The target is a MalT-like TPR region domain-containing protein from leotiomyceta, possibly a single domain of it.

Target sequence: MALGPKHTSTLFIVNNLGNFYANQGKLAEAEAMYSRVLQGYKMAIGPELLYSYIPALNTMFAFGDLFSRTDHKDMAKVIYIRALSGYTTV

Starting nanobody, numbered sequentially along the chain: EVQLVESGGGLVQTGGSLRLSCTASGSIEKLYMIGWYRQVPGTQYELVAGILFGFIFSYEDSVKGRFTISRDNAKNTLYLQMNSLKPEDTGMYYCAGRKFIPEPSSWGQGTQVTVSS

Predicted starting complex, target first:
């Protein structure tokens, strides 16, 4: 198994870092972490499987919260609906 | 900042089709979300169709099955294929995109779609 910044266990840690930054109100830093996580999962398991992969759905939900807090309600709605769909399919 | 220019609007009869285009001055691959919005008279803008992170597609309920959003990264162009048009689809259609949180959304100037009975 290849190890690197897109490895799923590494991405779990990066997501936690995103949560940490979001909790501190460092929203740009949180955004960077969540974006890296979602791109990493997309590359590691593909967009099809990402729809049912709980860690990725959790990151989508966290990213949605970030969008909502920064007055990006259209993106928040889109990503929340996507995450909800994934949770209810699994 | 990405600059966006819409085209392809016009007058069409009920049941007809139009294809809207939105050409970007920079790569649309780097936008978190790029999409089409329309303004219903007297209301706020509504997202008609959008692509988030390049793989999460969203459609407003009233257009599902009739409209298709797509993009051509080589041409930095976003498309909205509008089929089975209805008079209630009449409005000003805007292309909009966002790169990252601190930057404001980029909006085009709009293209008018008018659907006659």
């Amino acid at each position: 198994m290849a190890l690197g910044p897109k490895h799923t266990s590494t991405l779990f840690i990066v997501n936690n870092l995103g949560n940490f930054y979001a909790n501190q109100g460092k929203l740009a830093e949180a955004e960077a972490m969540y974006s890296r996580v979602l791109q990493g999962y997309k590359m590691a398991i593909g967009p099809e499987l990402l729809y049912s992969y709980i860690p990725a759905l959790n990151t989508m939900f966290a990213f949605g919260d970030l969008f909502s807090r920064t007055d990006h309600k259209d993106m928040a709605k889109v990503i929340y609906i996507r995450a909800l769909s994934g949770y209810t399919t699994v | 900042e990405v600059q966006l220019v819409e085209s392809g609007g016009g007058l069409v009869q009920t049941g007809g089709s139009l294809r809207l285009s939105c050409t970007a001055s920079g790569s649309i691959e780097k936008l978190y979300m790029i999409g089409w919005y329309r303004q219903v008279p007297g209301t706020q803008y509504e997202l008609v169709a959008g692509i988030l992170f390049g793989f999460i597609f969203s459609y407003e309920d009233s257009v599902k099955g009739r409209f298709t959003i797509s993009r051509d990264n080589a041409k930095n162009t976003l498309y909205l294929q509008m089929n089975s048009l209805k008079p209630e689809d009449t409005g000003m259609y805007y292309c909009a995109g966002r790169k990252f949180i601190p930057e404001p959304s980029s909006w085009g100037q709009g293209t008018q779609v008018t659907v006659s009975s």

The structures and binding effects described here may be plausible, but all are computed and none is measured.

## Design 1: positions 52 and 98

The template, meaning the best binder so far, is at first the starting nanobody. It receives asparagine in place of Leu52, which rests on the target's Met75, Val78 and Ile79 from CDR2, and lysine in place of Arg98, which hydrogen-bonds to the target's His72 from CDR3.

Once this variant is adopted, the binder is predicted to bind much more loosely. No reliable pose emerges. A polar amide probably suits that greasy helical patch poorly, though either replacement could be responsible.

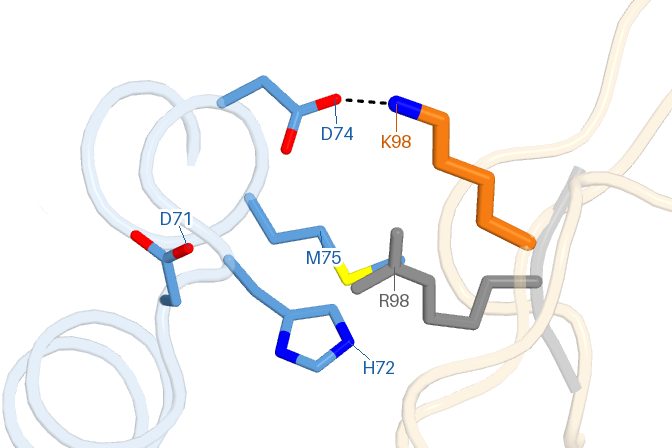
Lysine in place of Arg98 near the target's His72 and Asp74, with the old side chain gray, the new one orange and target residues blue. The close-ups each come from a single predicted structure, whose polar contacts are dashed; a bond that most other predictions lack is treated as absent in the text.

## Design 2: positions 52 and 53

The binder is changed by isoleucine in place of Leu52 and glutamate in place of Phe53, whose ring lies against the target's Leu38 and Phe63.

What follows for predicted binding is impairment. Ile52 keeps the leucine's partners and adds the target's Phe67, while Glu53 hydrogen-bonds to Ser35 and Gln39 but leaves Leu38. The new bonds may not repay putting a charge beside hydrophobic surface.

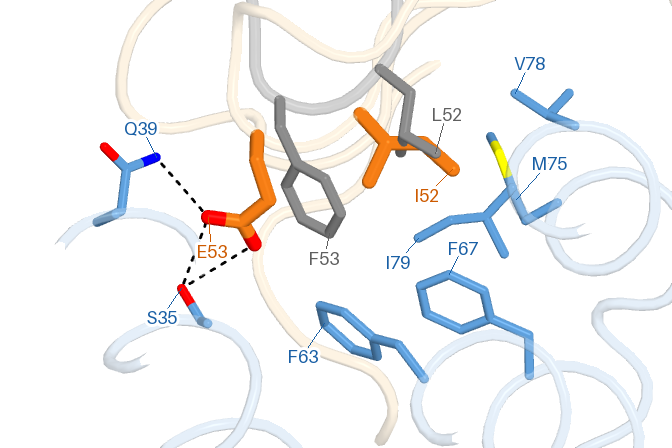
Glutamate in place of Phe53 and isoleucine in place of Leu52, with the target's Ser35, Gln39, Phe63 and Met75.

## Design 3: position 55

Lysine goes in place of CDR2's Phe55, which sits among the target's Lys42, Pro47, Leu50 and Met60 and makes a backbone hydrogen bond to Tyr51.

This binder should bind far less avidly than the template, and it cannot be placed with confidence. Lysine likely fails to fill the ring's space, and it brings positive charge close to the target's Lys42.

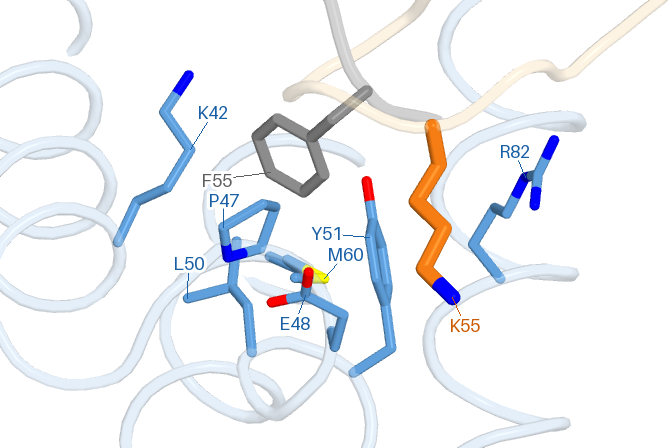
Lysine in place of Phe55, with the target's Lys42, Pro47, Leu50, Tyr51 and Met60.

## Design 4: position 52

Tyrosine goes in place of the binder's Leu52, the residue covering the target's Met75, Val78 and Ile79.

With this replacement, the complex is expected to form less readily. The binding geometry is uncertain, but a long, rigid ring may be too bulky for the space leucine occupies.

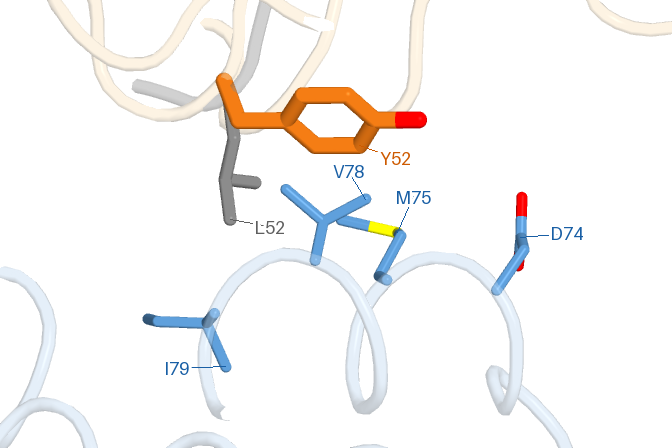
Tyrosine in place of Leu52, beside the target's Met75, Val78 and Ile79.

## Design 5: positions 53 and 102

The binder takes tyrosine in place of Phe53, which contacts the target's Leu38 and Phe63, and asparagine in place of Pro102, a CDR3 residue with no lasting target contact.

Once these are adopted, the modelled binding is looser, with no dependable pose. The added hydroxyl may be awkward to bury, or losing proline may slacken CDR3.

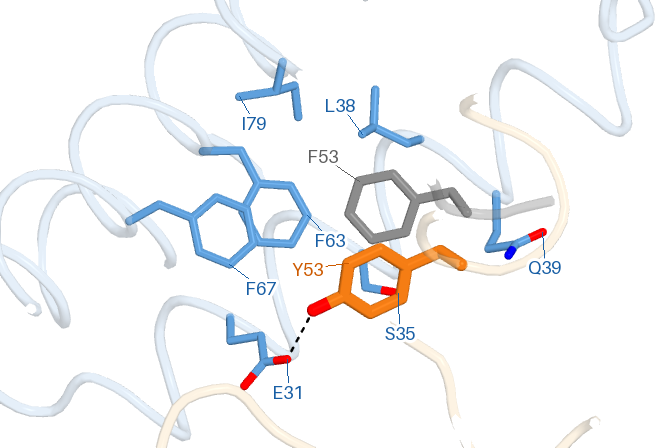
Tyrosine in place of Phe53, with the target's Leu38, Gln39 and Phe63.

## Design 6: positions 98 and 100

CDR3 is changed by isoleucine in place of Arg98, the hydrogen-bond partner of the target's His72, and asparagine in place of Phe100, which only grazes the target's Glu31.

The computed result is essentially no net effect, and the template stays. Ile98 lies against the target's Phe67 and His72, and Asn100 remains peripheral. The binder's Ile101 gains contact with Phe63 and Phe67 and a backbone bond to His72, which may offset the arginine's lost bond.

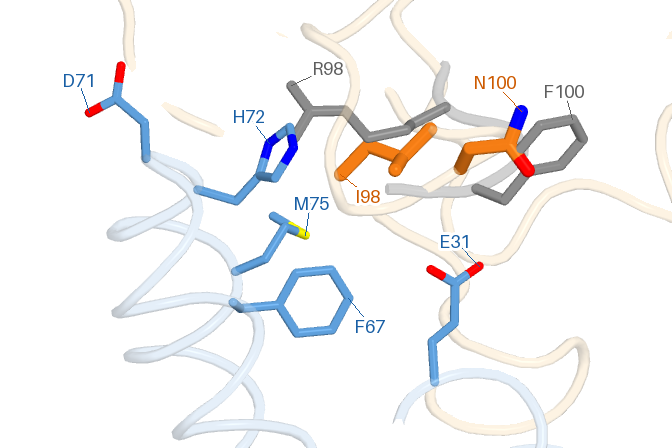
Isoleucine in place of Arg98 and asparagine in place of Phe100, with the target's Glu31, Phe67 and His72.

## Design 7: positions 55 and 101

Alanine goes in place of Phe55, the ring beside the target's Leu50, and leucine in place of Ile101. This CDR3 isoleucine touches the target's Leu66, Thr70 and His72, and its backbone bonds to Glu31.

The binder should bind far less avidly than the template. No convincing pose is found. Stripping away the ring is a likely cause, although the reshaped side chain at 101 may contribute.

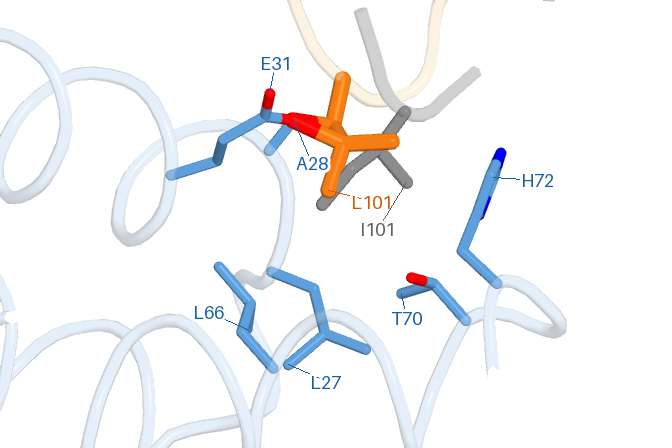
Leucine in place of Ile101, with the target's Glu31, Leu66, Thr70 and His72.

## Design 8: position 33

Valine goes in place of Met33, a CDR1 residue that leans on the target's Met75.

If the binder undergoes this replacement, its complex is predicted to form much less readily. Its placement is unresolved, but short, branched valine may not reach the surface that methionine does.

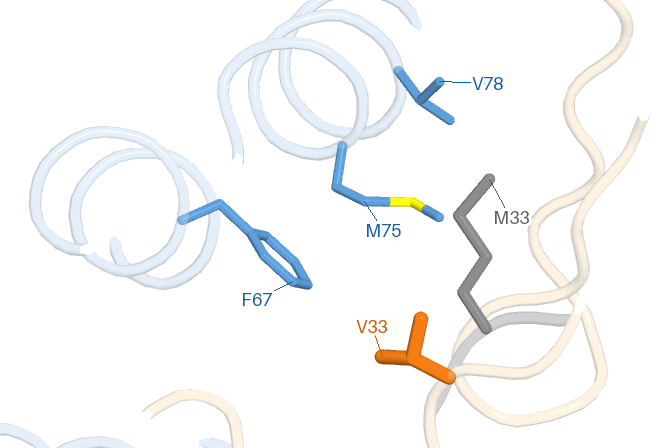
Valine in place of Met33, near the target's Phe67, Met75 and Val78.

## Design 9: positions 52 and 53

The binder takes glutamate in place of Leu52 and glycine in place of Phe53. Together the old residues span the target's Leu38, Phe63, Met75, Val78 and Ile79.

Once this pair is adopted, the binder is expected to hold the target far more loosely, and no trustworthy pose results. A charge on one hydrophobic patch and a gap over its neighbour could both be costly.

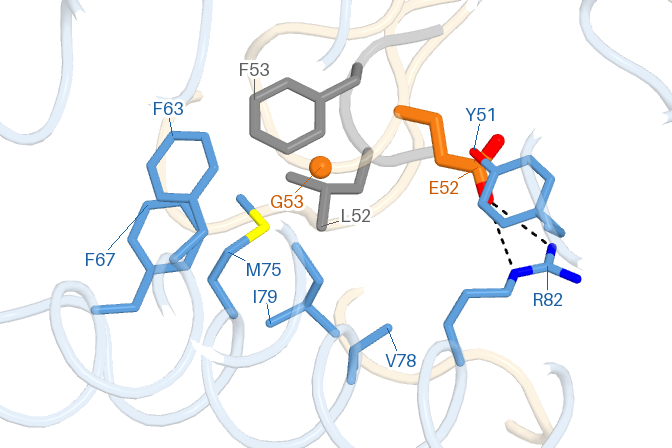
Glycine in place of Phe53 and glutamate in place of Leu52, with the target's Phe63, Met75, Val78 and Ile79.

## Design 10: positions 32 and 56

The binder is changed by arginine in place of Tyr32 and glutamine in place of Ile56. From CDR1, the tyrosine hydrogen-bonds to the target's Glu31 and touches Ser35 and Phe63. From CDR2, the isoleucine meets the target's Met60, Ile79 and Arg82.

What follows in the prediction is severe impairment, with the pose left undetermined. Both replacements put strongly polar groups near hydrophobic target residues, which may outweigh any attraction between arginine and Glu31.

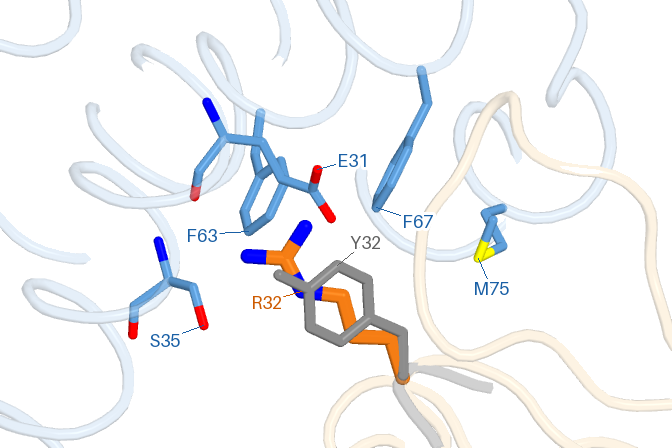
Arginine in place of Tyr32, laid onto the earlier design's pose, with the target's Glu31, Ser35 and Phe63.

## Design 11: positions 32 and 33

Leucine goes in place of Tyr32, which bonds to the target's Glu31, and tyrosine in place of Met33, which touches the target's Met75.

This binder should bind about as avidly as the template, which is retained. Leu32 gives up the hydrogen bond and settles against the target's Phe63 and Phe67. Tyr33 keeps contact with Met75, but the binder's Leu52 loses it. Gains and losses may cancel.

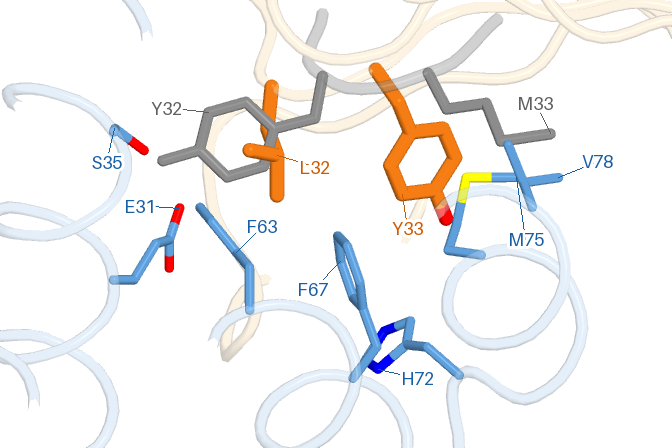
Leucine in place of Tyr32 and tyrosine in place of Met33, with the target's Glu31, Phe63, Phe67 and Met75.

## Design 12: positions 34 and 99

The binder takes leucine in place of Ile34 in CDR1 and glutamate in place of Lys99 in CDR3. Neither old residue touches the target consistently.

With both replacements, the modelled complex forms less readily and has no settled geometry. Contacts do not explain this, though loop support or overall charge might.

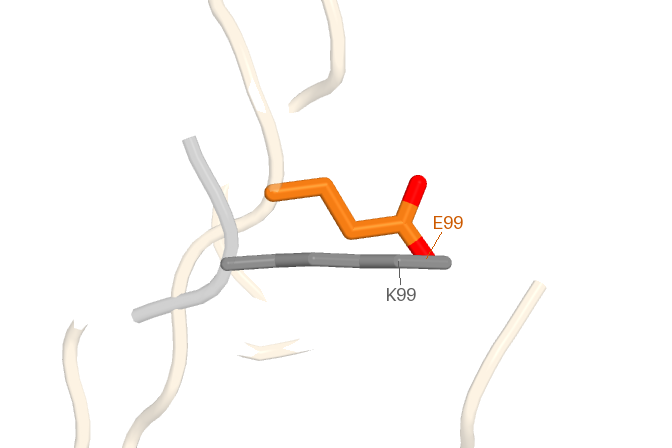
Glutamate in place of Lys99, with no target residue close enough to draw.

## Design 13: position 32

Leucine goes in place of the binder's Tyr32, this time alone. The tyrosine contacts the target's Glu31, Ser35 and Phe63.

Once this variant is adopted, the binder is predicted to bind much more tightly, and it becomes the template. Leu32 nestles against the target's Phe67 and Met75, while the binder's Arg98 leaves His72 for a salt bridge with Asp74. A compact hydrophobic side chain seems worth more here than the bond to Glu31. By comparison, tyrosine at 33 apparently erases this benefit in design 11.

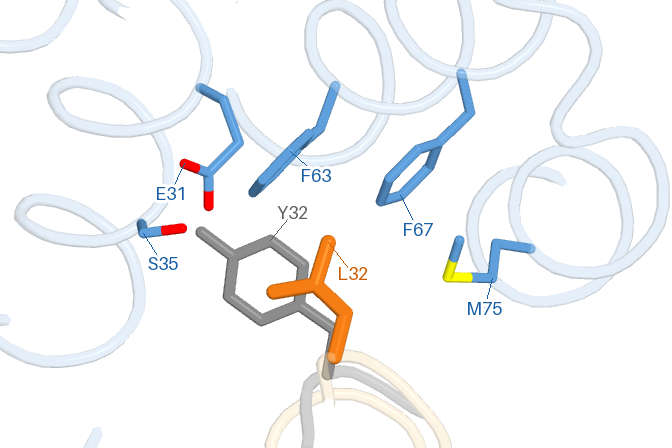
Leucine in place of Tyr32, with the target's Glu31, Phe63, Phe67 and Met75.

## Design 14: position 102

The new template is changed by aspartate in place of Pro102, which has no steady partner on the target.

What follows for computed binding is a large impairment. Asp102 only brushes the target's Ala28. Some contacts appear elsewhere, but the binder's Arg98 loses its salt bridge to Asp74 and its Phe100 leaves Leu27. Proline may hold CDR3 in shape, which would also fit design 5.

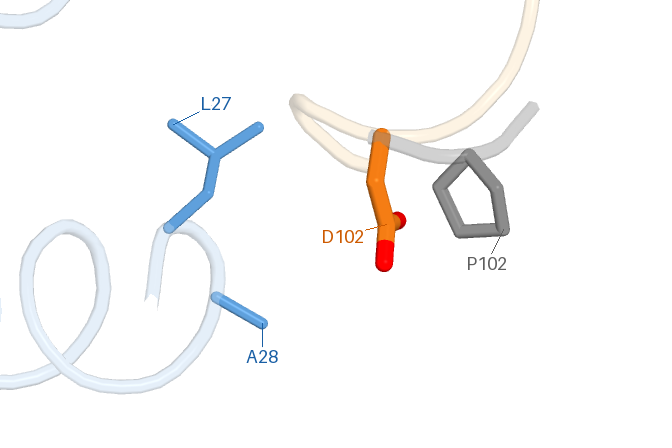
Aspartate in place of Pro102, near the target's Leu27 and Ala28.

## Design 15: positions 55 and 58

Tryptophan goes in place of Phe55, now bordered by the target's Lys42, Pro47, Leu50 and Tyr51. Isoleucine goes in place of CDR2's Ser58, which touches the target's Val78.

This binder should bind far less avidly than the template, and its position on the target is doubtful. Both side chains grow, so crowding at either site is plausible.

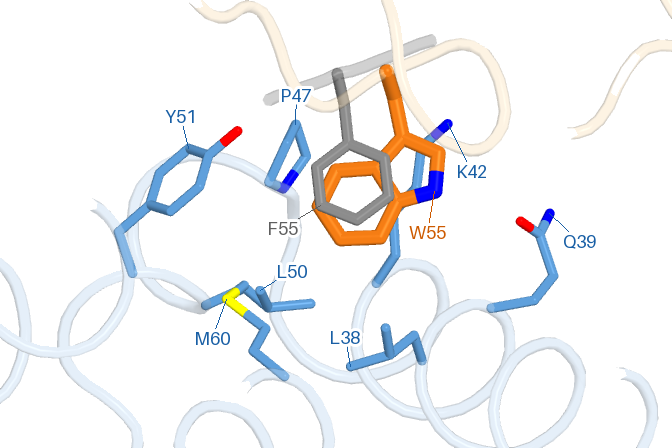
Tryptophan in place of Phe55, with the target's Lys42, Pro47, Leu50 and Tyr51.

## Design 16: position 55

Methionine alone goes in place of the binder's Phe55, between the target's Lys42 and Leu50.

If the binder undergoes this replacement, the complex is expected to form far less readily. Again no credible pose appears. Hydrophobicity alone seems insufficient, and the site probably needs the size and flat shape of a phenyl ring.

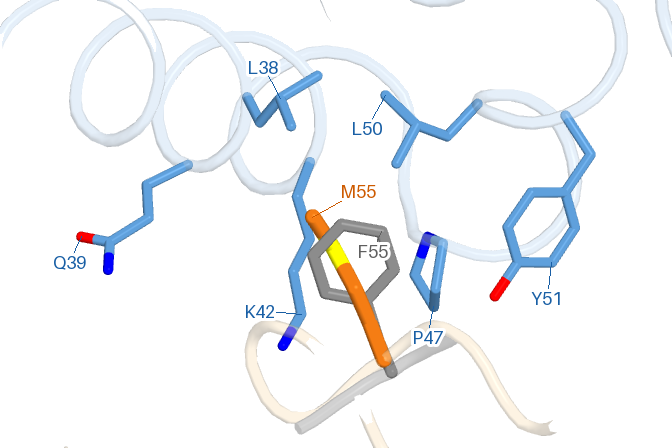
Methionine in place of Phe55, among the target's Lys42, Pro47, Leu50 and Tyr51.

## Design 17: positions 53 and 58

The binder takes leucine in place of Phe53 and glycine in place of Ser58. In this template the ring touches the target's Leu38, Phe63, Phe67 and Ile79, with a backbone bond to Gln39, and the serine touches Val78.

Once these are adopted, the predicted binding is tighter, and both carry forward. Leu53 keeps the backbone bond and lies against the target's Ser35, Leu38 and Phe63, while Gly58 scarcely reaches Val78. The binder's Phe55 gains Leu38, and its framework residues Tyr37 and Leu47 press on Asp74. Smaller side chains may allow better seating, but neither can be credited alone.

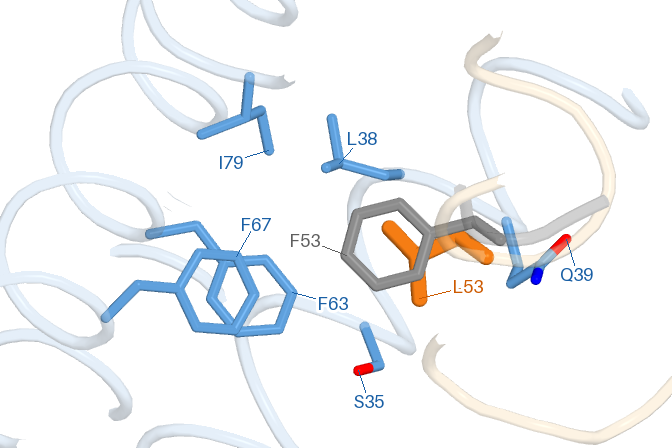
Leucine in place of Phe53, with the target's Ser35, Leu38, Gln39 and Phe63.

## Design 18: positions 57 and 100

The binder is changed by proline in place of CDR2's Phe57 and serine in place of CDR3's Phe100. The old rings only skim the target's Val78 and Glu31, respectively.

What follows for modelled binding is enhancement, and this becomes the template. Both new residues stay marginal, and the binder's Ile56 loses the target's Ile79, so contacts do not account for the gain. Proline might stiffen CDR2 in a useful shape.

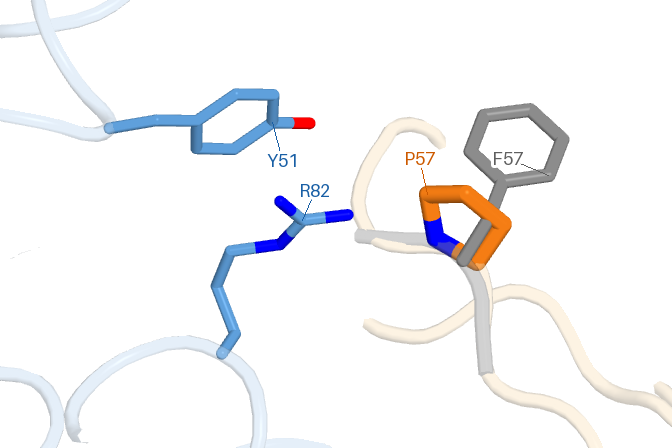
Proline in place of Phe57, near the target's Tyr51 and Arg82.

## Design 19: positions 53 and 55

Isoleucine goes in place of both Leu53 and Phe55. The leucine meets the target's Ser35, Leu38 and Phe63, and the ring meets Leu38, Gln39, Lys42, Leu50 and Tyr51.

This binder should bind far less avidly than the template. The backbone bonds survive, but Ile53 loses the target's Ser35, and the Ile55 side chain falls short of Leu50 and Tyr51. The binder's Arg71 also nears the like-charged Lys42 of the target. Losing the ring is a likely cause, given the other variants at 55.

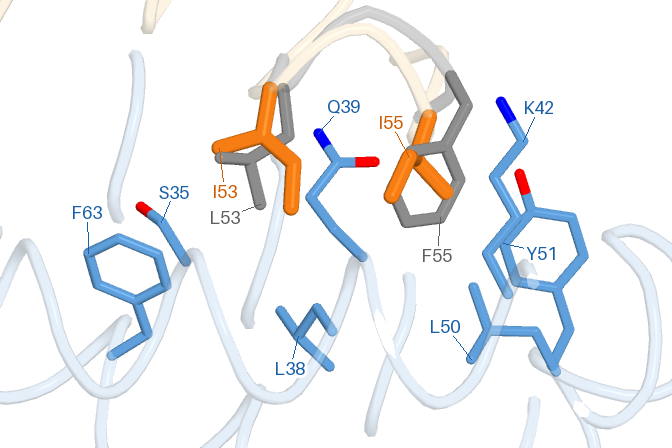
Isoleucine in place of both Phe55 and Leu53, with the target's Ser35, Leu38, Lys42, Leu50 and Tyr51.

## The final binder and what the target favors

Design 18 is the best overall, carrying Leu32, Leu53, Pro57, Gly58 and Ser100. It is predicted to bind far better than the start, with a confidently modelled interface.

Final sequence: EVQLVESGGGLVQTGGSLRLSCTASGSIEKLLMIGWYRQVPGTQYELVAGILLGFIPGYEDSVKGRFTISRDNAKNTLYLQMNSLKPEDTGMYYCAGRKSIPEPSSWGQGTQVTVSS

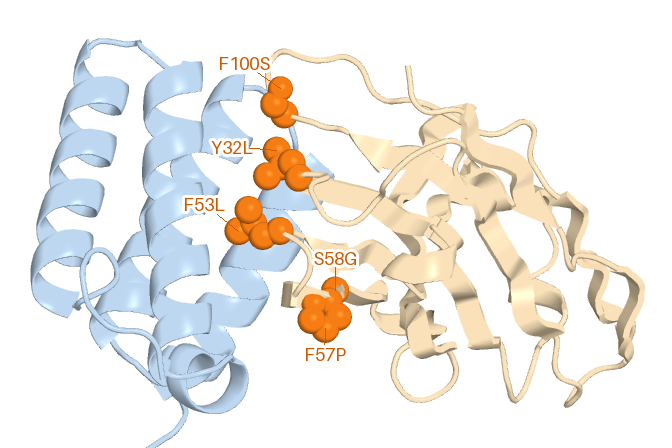
The final complex, with the target pale blue, the binder pale orange and side chains that differ from the start as orange spheres.

The predictions favor closely fitted hydrophobic side chains against the target's helices. The binder's Leu32, Met33 and Leu52 gather around the target's Met75, with the leucines also reaching Phe67. Leucine suits position 53, over the target's Leu38 and Phe63. Position 55 appears to need phenylalanine, beside the target's Lys42, Leu50 and Tyr51, since every design replacing it suffers a large predicted loss.

Around this core, the favored binder keeps Ile56 against the target's Arg82, Ile101 against Leu66, Phe67, Thr70 and His72, and Tyr37 hydrogen-bonded to Asp74. Backbone bonds from binder positions 53, 55 and 101 reach the target's Gln39, Tyr51 and Glu31. Pro102 seems worth keeping despite its lack of contact, while 57, 58 and 100 accept small residues in the combinations tried.

The predictions argue against charged or strongly polar side chains at binder positions 32, 52, 53, 55 and 56, though most of that evidence comes from paired replacements. They also disfavor tyrosine at 52, valine or tyrosine at 33, and aspartate at 102.